User: Which surface does this 64-residue minibinder cover on its target, an adhesin domain-containing protein from Thermococcaceae?

Target: MRFEGIEEVWMKLVDVDLKIAAWDRDYVELNPRSEKGIKVRVKDGRLSVDYKALWKLGKTIKRDRGLEPLELRVPFGVPVSVGIKRGEVTAEGVRFESLSVGECKTSLKGCIIGDLISAVSTLSGSVVVKEKASVMAIAGRVTLKVEELDGDIKAVSNMGILKLAIPIDSDASIKVEDNGGVVKLEGINPKDPILGDGRNTVTLRAEIGGILELSILEGDEDDI

Starting binder: MTEAILILALGAVLYIARKYEEKGLSNEFYSKRTERNIELLLDFYNVTEDEAVKAFEEWMKERQ

Here is the predicted structure of the unmutated complex.
Amino acid sequence: MRFEGIEEVWMKLVDVDLKIAAWDRDYVELNPRSEKGIKVRVKDGRLSVDYKALWKLGKTIKRDRGLEPLELRVPFGVPVSVGIKRGEVTAEGVRFESLSVGECKTSLKGCIIGDLISAVSTLSGSVVVKEKASVMAIAGRVTLKVEELDGDIKAVSNMGILKLAIPIDSDASIKVEDNGGVVKLEGINPKDPILGDGRNTVTLRAEIGGILELSILEGDEDDI
Amino acid sequence: MTEAILILALGAVLYIARKYEEKGLSNEFYSKRTERNIELLLDFYNVTEDEAVKAFEEWMKERQ
Repeated sequence: MRFEGIEEVWMKLVDVDLKIAAWDRDYVELNPRSEKGIKVRVKDGRLSVDYKALWKLGKTIKRDRGLEPLELRVPFGVPVSVGIKRGEVTAEGVRFESLSVGECKTSLKGCIIGDLISAVSTLSGSVVVKEKASVMAIAGRVTLKVEELDGDIKAVSNMGILKLAIPIDSDASIKVEDNGGVVKLEGINPKDPILGDGRNTVTLRAEIGGILELSILEGDEDDI
Repeated sequence: MTEAILILALGAVLYIARKYEEKGLSNEFYSKRTERNIELLLDFYNVTEDEAVKAFEEWMKERQ
């Protein structure tokens, strides 16, 4: 399915194996295994995808069949907002305005993130922070490498484990707001937690039961 | 099971956010956008924010 003139994408998915990647073309391509059971709407430049037939029916036989494959290609820079209950997510180069997952396994590669919530889930990969990002691990595990820190990031671990790595050449000020959890800084002086000129704020909070680790990603080769 | 754990975990987050608001404390981590996204996750289970918070409050009472 091909869609032109799309300015944003919204998805609400249940029991889906989502593969999403950005590309250099100016249109969105959506490839479900079957066009039945998916609601697709376009209005005012918004593509909305809803795979609701399964979660409203509540059940039963289809849940025993495993995950429904869904592939999506979006133009680079088009904001994408996704909510998923029970699924797998593989994403490359996507700009997520919002990604909220429950009971999911998620893998990101070079994605620009806005709001990221991972609840009772495993999420890992590499991301870019352009303006403002919020990452919350709720009773789960999040492991993120920040490839490029060009904005502020707020990270919260609530009854979960959140590992965040930022590049050694970042311009970052680290702010720790301990609230009964454990925040661990590796490779940073906790008495002077500033990298470079410190213009981007990295704010870290671990609630009770939460573990949050910030480390410094020693870069690959800088020869390119 | 896993659903009950997720609902309680989301309820706990909302409970904490409401406690900050009640005390008039600044809370830059629990924005209205964050609350809407948590509500989206709860909606998958046909649970409201109030129901999730109440479930967590009852869970806490039973442990005392």

Reply: It lies across a face made mostly of β-strands, where the target's nonpolar V120, M136 and I138 sit among charged residues such as K85, E97 and R205. The structures and binding outcomes here are all predictions, with no measurements behind them.

User: What does Y20R+R33K do?

Reply: It is predicted to be helpful, and both mutations carry forward. In binder helix 1, R20 gives up tyrosine's hydrogen bonds to target N179 and R205 and sits near the latter's positive charge. In helix 2, K33 keeps the salt bridge to target E97 but loses the one to D115. These contacts don't explain the gain.

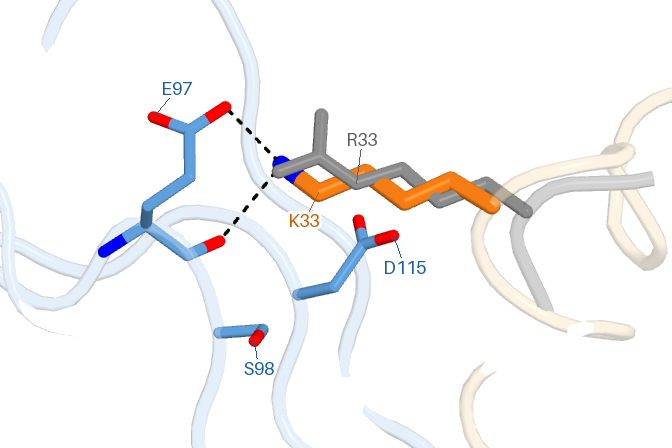
R33K beside target E97, S98 and D115, with the old side chain gray, the new one orange and target residues blue. Each close-up shows one of several predicted models, with close polar atoms joined by dashes; the text counts only contacts that most of the models share.

User: What about I5Y+A12S+I16V+K19R?

Reply: This helix 1 step is predicted to be helpful and becomes the best design so far. Where isoleucine only grazed target V120, Y5 rests against V120, A139 and M159. S12 hydrogen-bonds to target N158, V16 reaches target I208 as well as E207, and position 19 still has no lasting contact. Binder F56 and W59 also meet target I208 and M159. Broader nonpolar packing may explain the gain, though no mutation is isolated.

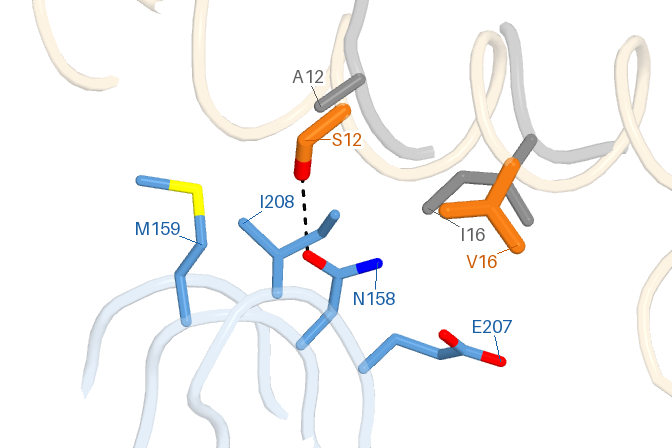
I16V and A12S with target N158, M159, E207 and I208.

User: And L6Y+N37H?

Reply: The pair is predicted to be harmful and is dropped. In helix 1, Y6 trades leucine's contact with target A119 for E103. In helix 2, H37 hydrogen-bonds to target D115 and leans on I117, both of which asparagine only brushed. The rings may fit poorly despite the added contacts.

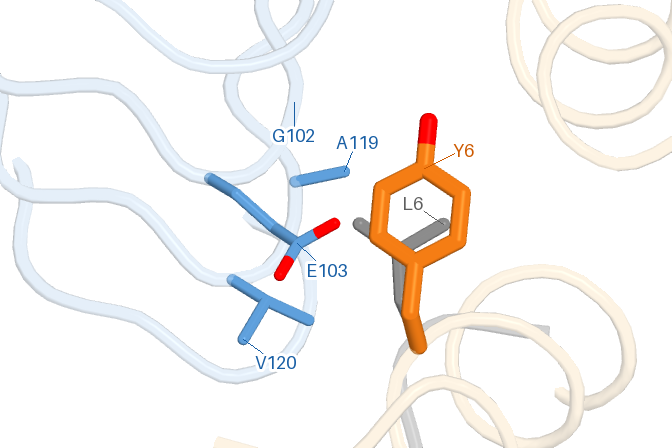
L6Y with target G102, E103, A119 and V120.

User: How does S12A+V16I+E28D+K33R fare?

Reply: It is predicted to be harmful, so the best design so far stands. A12 loses the hydrogen bond to target N158, and I16 loses target I208. In the binder's loop, D28 lacks glutamate's backbone hydrogen bond to target K154, while R33 bridges to target D115 instead of E97. Any of these changes could contribute.

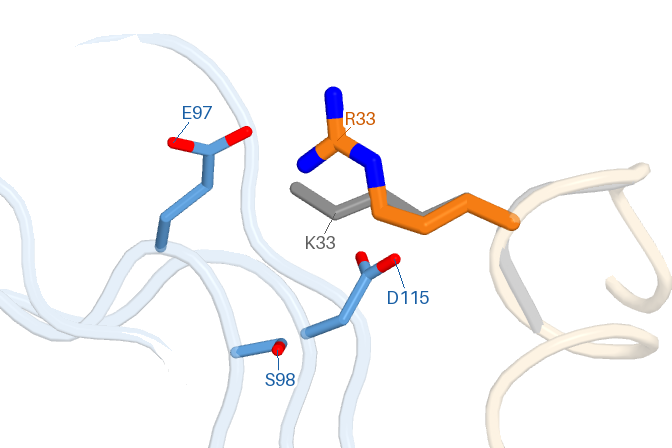
K33R with target E97, S98 and D115.

User: What happens with L6P+S31N+K33F+L41I?

Reply: This step is predicted to be very harmful and is discarded. No reliable bound arrangement emerges, so the new contacts are unknown. Proline may disrupt helix 1, and phenylalanine cannot replace binder K33's salt bridge to target E97.

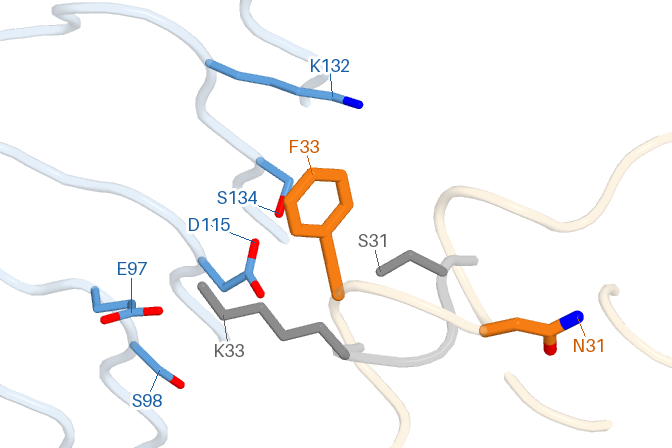
K33F and S31N with target E97, S98, D115, K132 and S134.

User: And L8I+S12A+E22K+Y30F?

Reply: These are predicted to be harmless, leaving things about level, and are not kept. I8 loses leucine's contact with target M159, and A12 loses the hydrogen bond to target N158, suggesting that neither is essential. Binder positions 22 and 30 have no lasting target contact before or after.

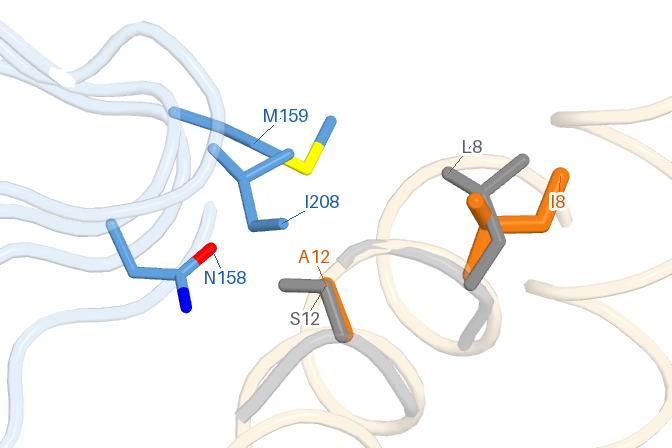
S12A and L8I with target N158, M159 and I208.

User: What does L6E+R20K do?

Reply: It is predicted to be harmful and is set aside. E6 retains leucine's contacts with target G102, A119 and V120 but brings a negative charge near E103. K20, like arginine, lies against target R205. The new repulsion is a plausible cause, although the mutations aren't separated.

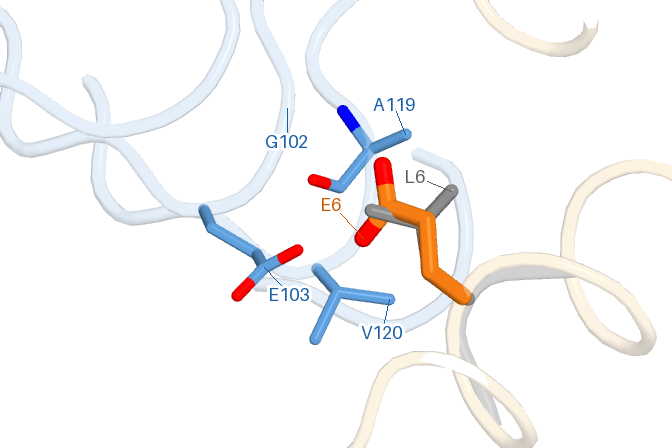
L6E with target G102, E103, A119 and V120.

User: How about N37Q+F56Y?

Reply: Together they are predicted to be harmful, and neither stays. The longer Q37 gains hydrogen bonds to target S100 and the D115 backbone. In helix 3, however, Y56 loses phenylalanine's contact with target I208, which binder V16 also leaves. The added polar bonds may not repay that lost nonpolar packing.

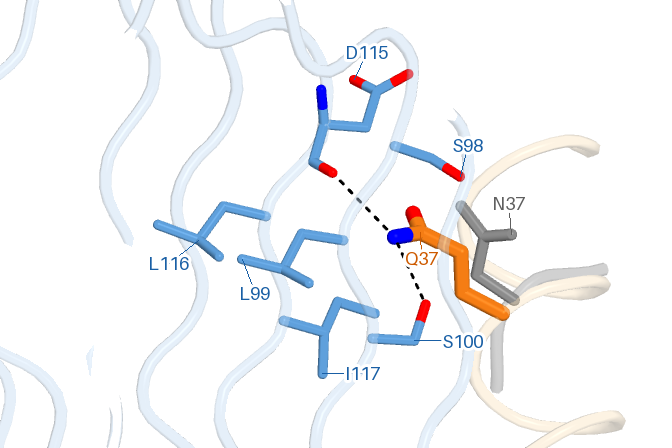
N37Q with target S98, S100, D115 and I117.

User: And Y5L+R20K+K23N+S26P?

Reply: This combination is predicted to be very harmful and is dropped. L5 keeps target V120 but loses tyrosine's reach to A139 and M159. K20 gains a salt bridge to target E177, while N23 and P26 make no lasting contact. The lost ring may matter, as may proline's constraint on the loop.

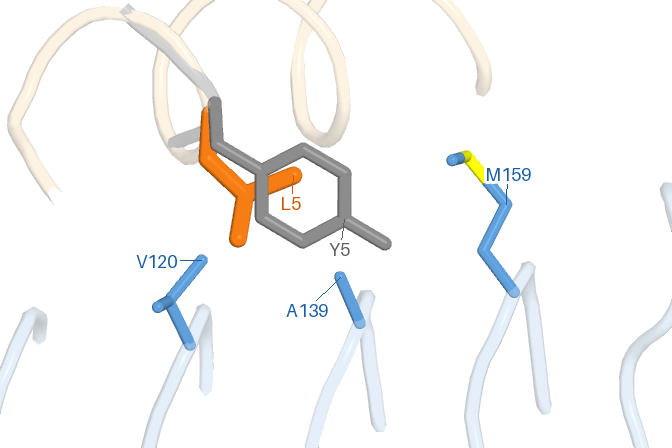
Y5L with target V120, A139 and M159.

User: What comes of L6F+A9V+L41F+F44M?

Reply: The step is predicted to be strongly harmful and is not adopted. F6 keeps leucine's partners, V9 packs more fully than alanine around target I138, and F41 adds target G102 and I117. In helix 2, M44 holds target G83, I84 and K85 but loses the ring's contacts with K12 and V14. That loss, or crowding from the larger residues, could be responsible.

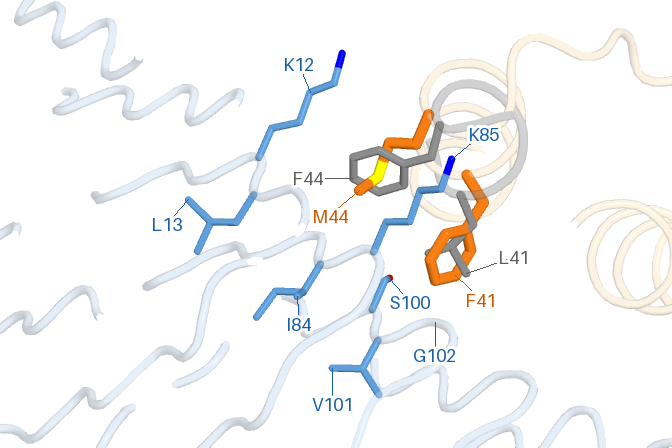
F44M and L41F with target K12, I84, K85, S100 and V101.

User: What about Y5R+L10V+R20K+N37L?

Reply: It is predicted to be very harmful and is discarded, with no dependable placement of the binder. It removes the Y5 ring, shortens the binder's L10, which lay against target I138, and makes position 37 nonpolar beside polar target residues. Their separate effects are unknown.

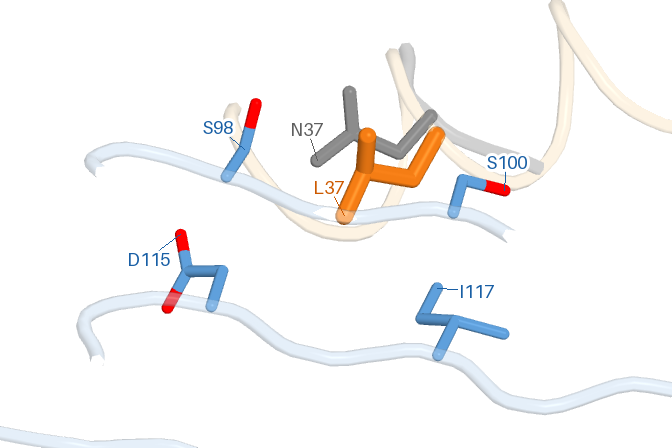
N37L with target S98, S100, D115 and I117.

User: And Y5G+L10P+E28M+F56V?

Reply: These are predicted to be severely harmful, and none is kept. The complex is too uncertain to read contacts from. Glycine and proline may destabilize helix 1 while removing side chains that covered target V120 and I138.

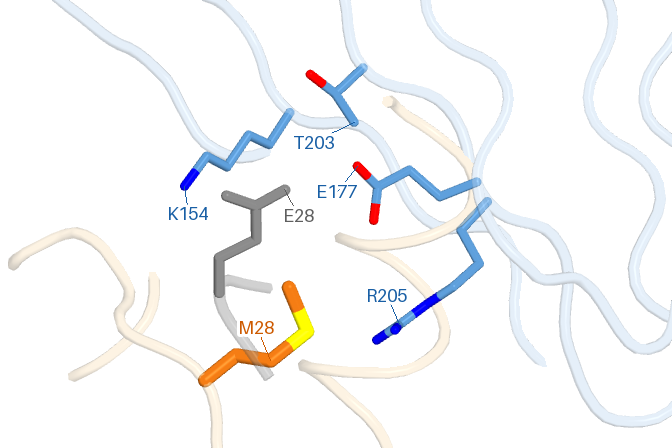
E28M, laid onto the earlier design's pose, with target K154, E177, T203 and R205.

User: How does M1D+T2I+L6V+E28P fare?

Reply: It is predicted to be helpful and becomes the best design so far. Position 1 remains free of lasting contacts. I2 adds target V120 to threonine's E103 contact, and the smaller V6 keeps V120 while exchanging target G102 and A119 for E103. P28 preserves the backbone hydrogen bond to target K154 and removes a negative charge near E177. Binder E3 also gains salt bridges to target K85 and R86. Better charge matching and packing may both contribute.

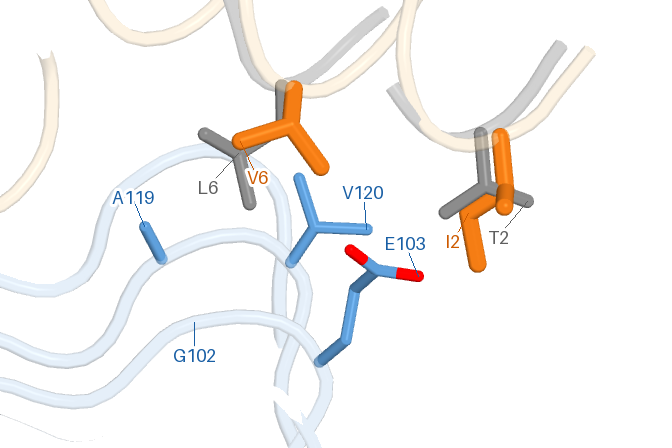
L6V and T2I with target G102, E103, A119 and V120.

User: What does V6A+L8I+L25Q+K61R do?

Reply: The set is predicted to be harmless but brings no clear gain, so it isn't kept. A6 holds target V120 and loses E103, I8 only skims target M159, and binder positions 25 and 61 stay off the interface. The lost contacts appear dispensable.

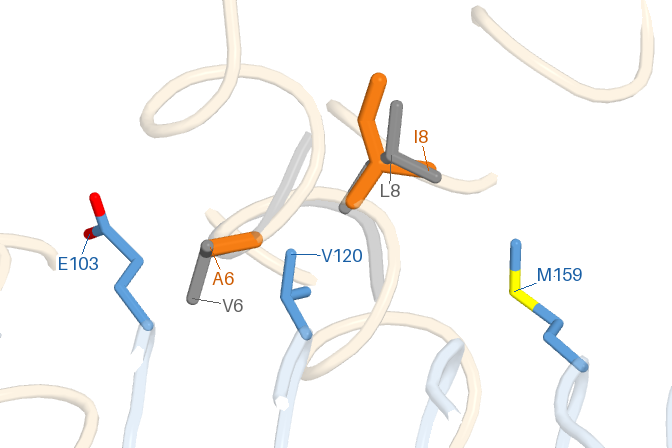
V6A and L8I with target E103, V120 and M159.

User: And I2Y+L8Y+S12N+V13L?

Reply: This step is predicted to be very harmful and is dropped. Y2, N12 and L13 keep their predecessors' partners, but Y8 loses target M159, and binder V16 and I38 lose target I208 and I117. Enlarging several helix 1 side chains together may shift how the binder sits.

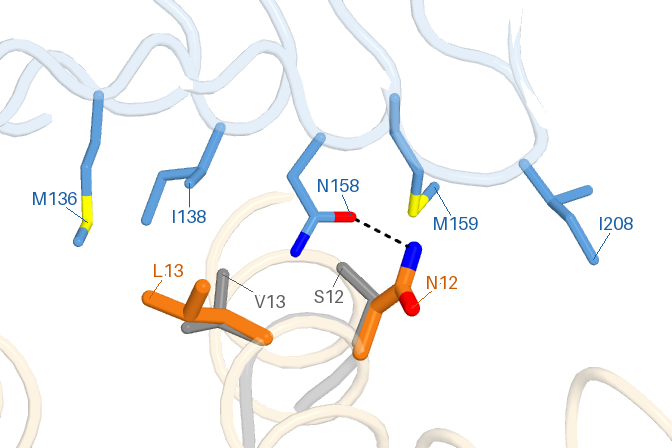
V13L and S12N with target M136, I138, N158, M159 and I208.

User: Which design is best overall, and what does this target want?

Reply: The best carries M1D+T2I+I5Y+L6V+A12S+I16V+K19R+Y20R+E28P+R33K and is predicted to be far better than the start, with a confidently modelled interface.

Final binder: DIEAYVILALGSVLYVARRREEKGLSNPFYSKKTERNIELLLDFYNVTEDEAVKAFEEWMKERQ

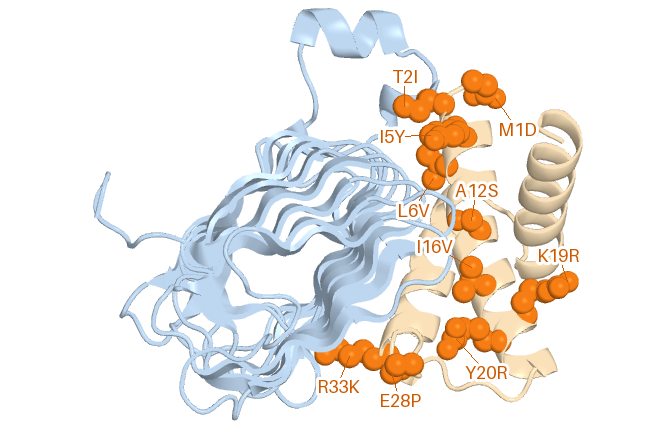
The final complex, with the target pale blue, the binder pale orange and side chains that differ from the start as orange spheres.

Mutations came in groups, so preferences at single positions are inferences. On helix 1, the predictions favor an aromatic Y5 over target V120, A139 and M159, flanked by nonpolar I2 and a compact residue at 6. Binder V13 and V16 cover target I138 and I208, while F56 and W59 from helix 3 add packing on target I208 and M159.

In the binder's loop, they favor an uncharged P28 at target K154, with F29 lying over target V156 and T203. On helix 2, they favor K33 paired with target E97, a small polar N37, L41 on target V101, and aromatic F44 and Y45 around target K85.

They disfavor proline or glycine within helix 1, a ring or an acid at binder position 6, enlarging several interface residues at once, and trading nonpolar packing for extra polar bonds.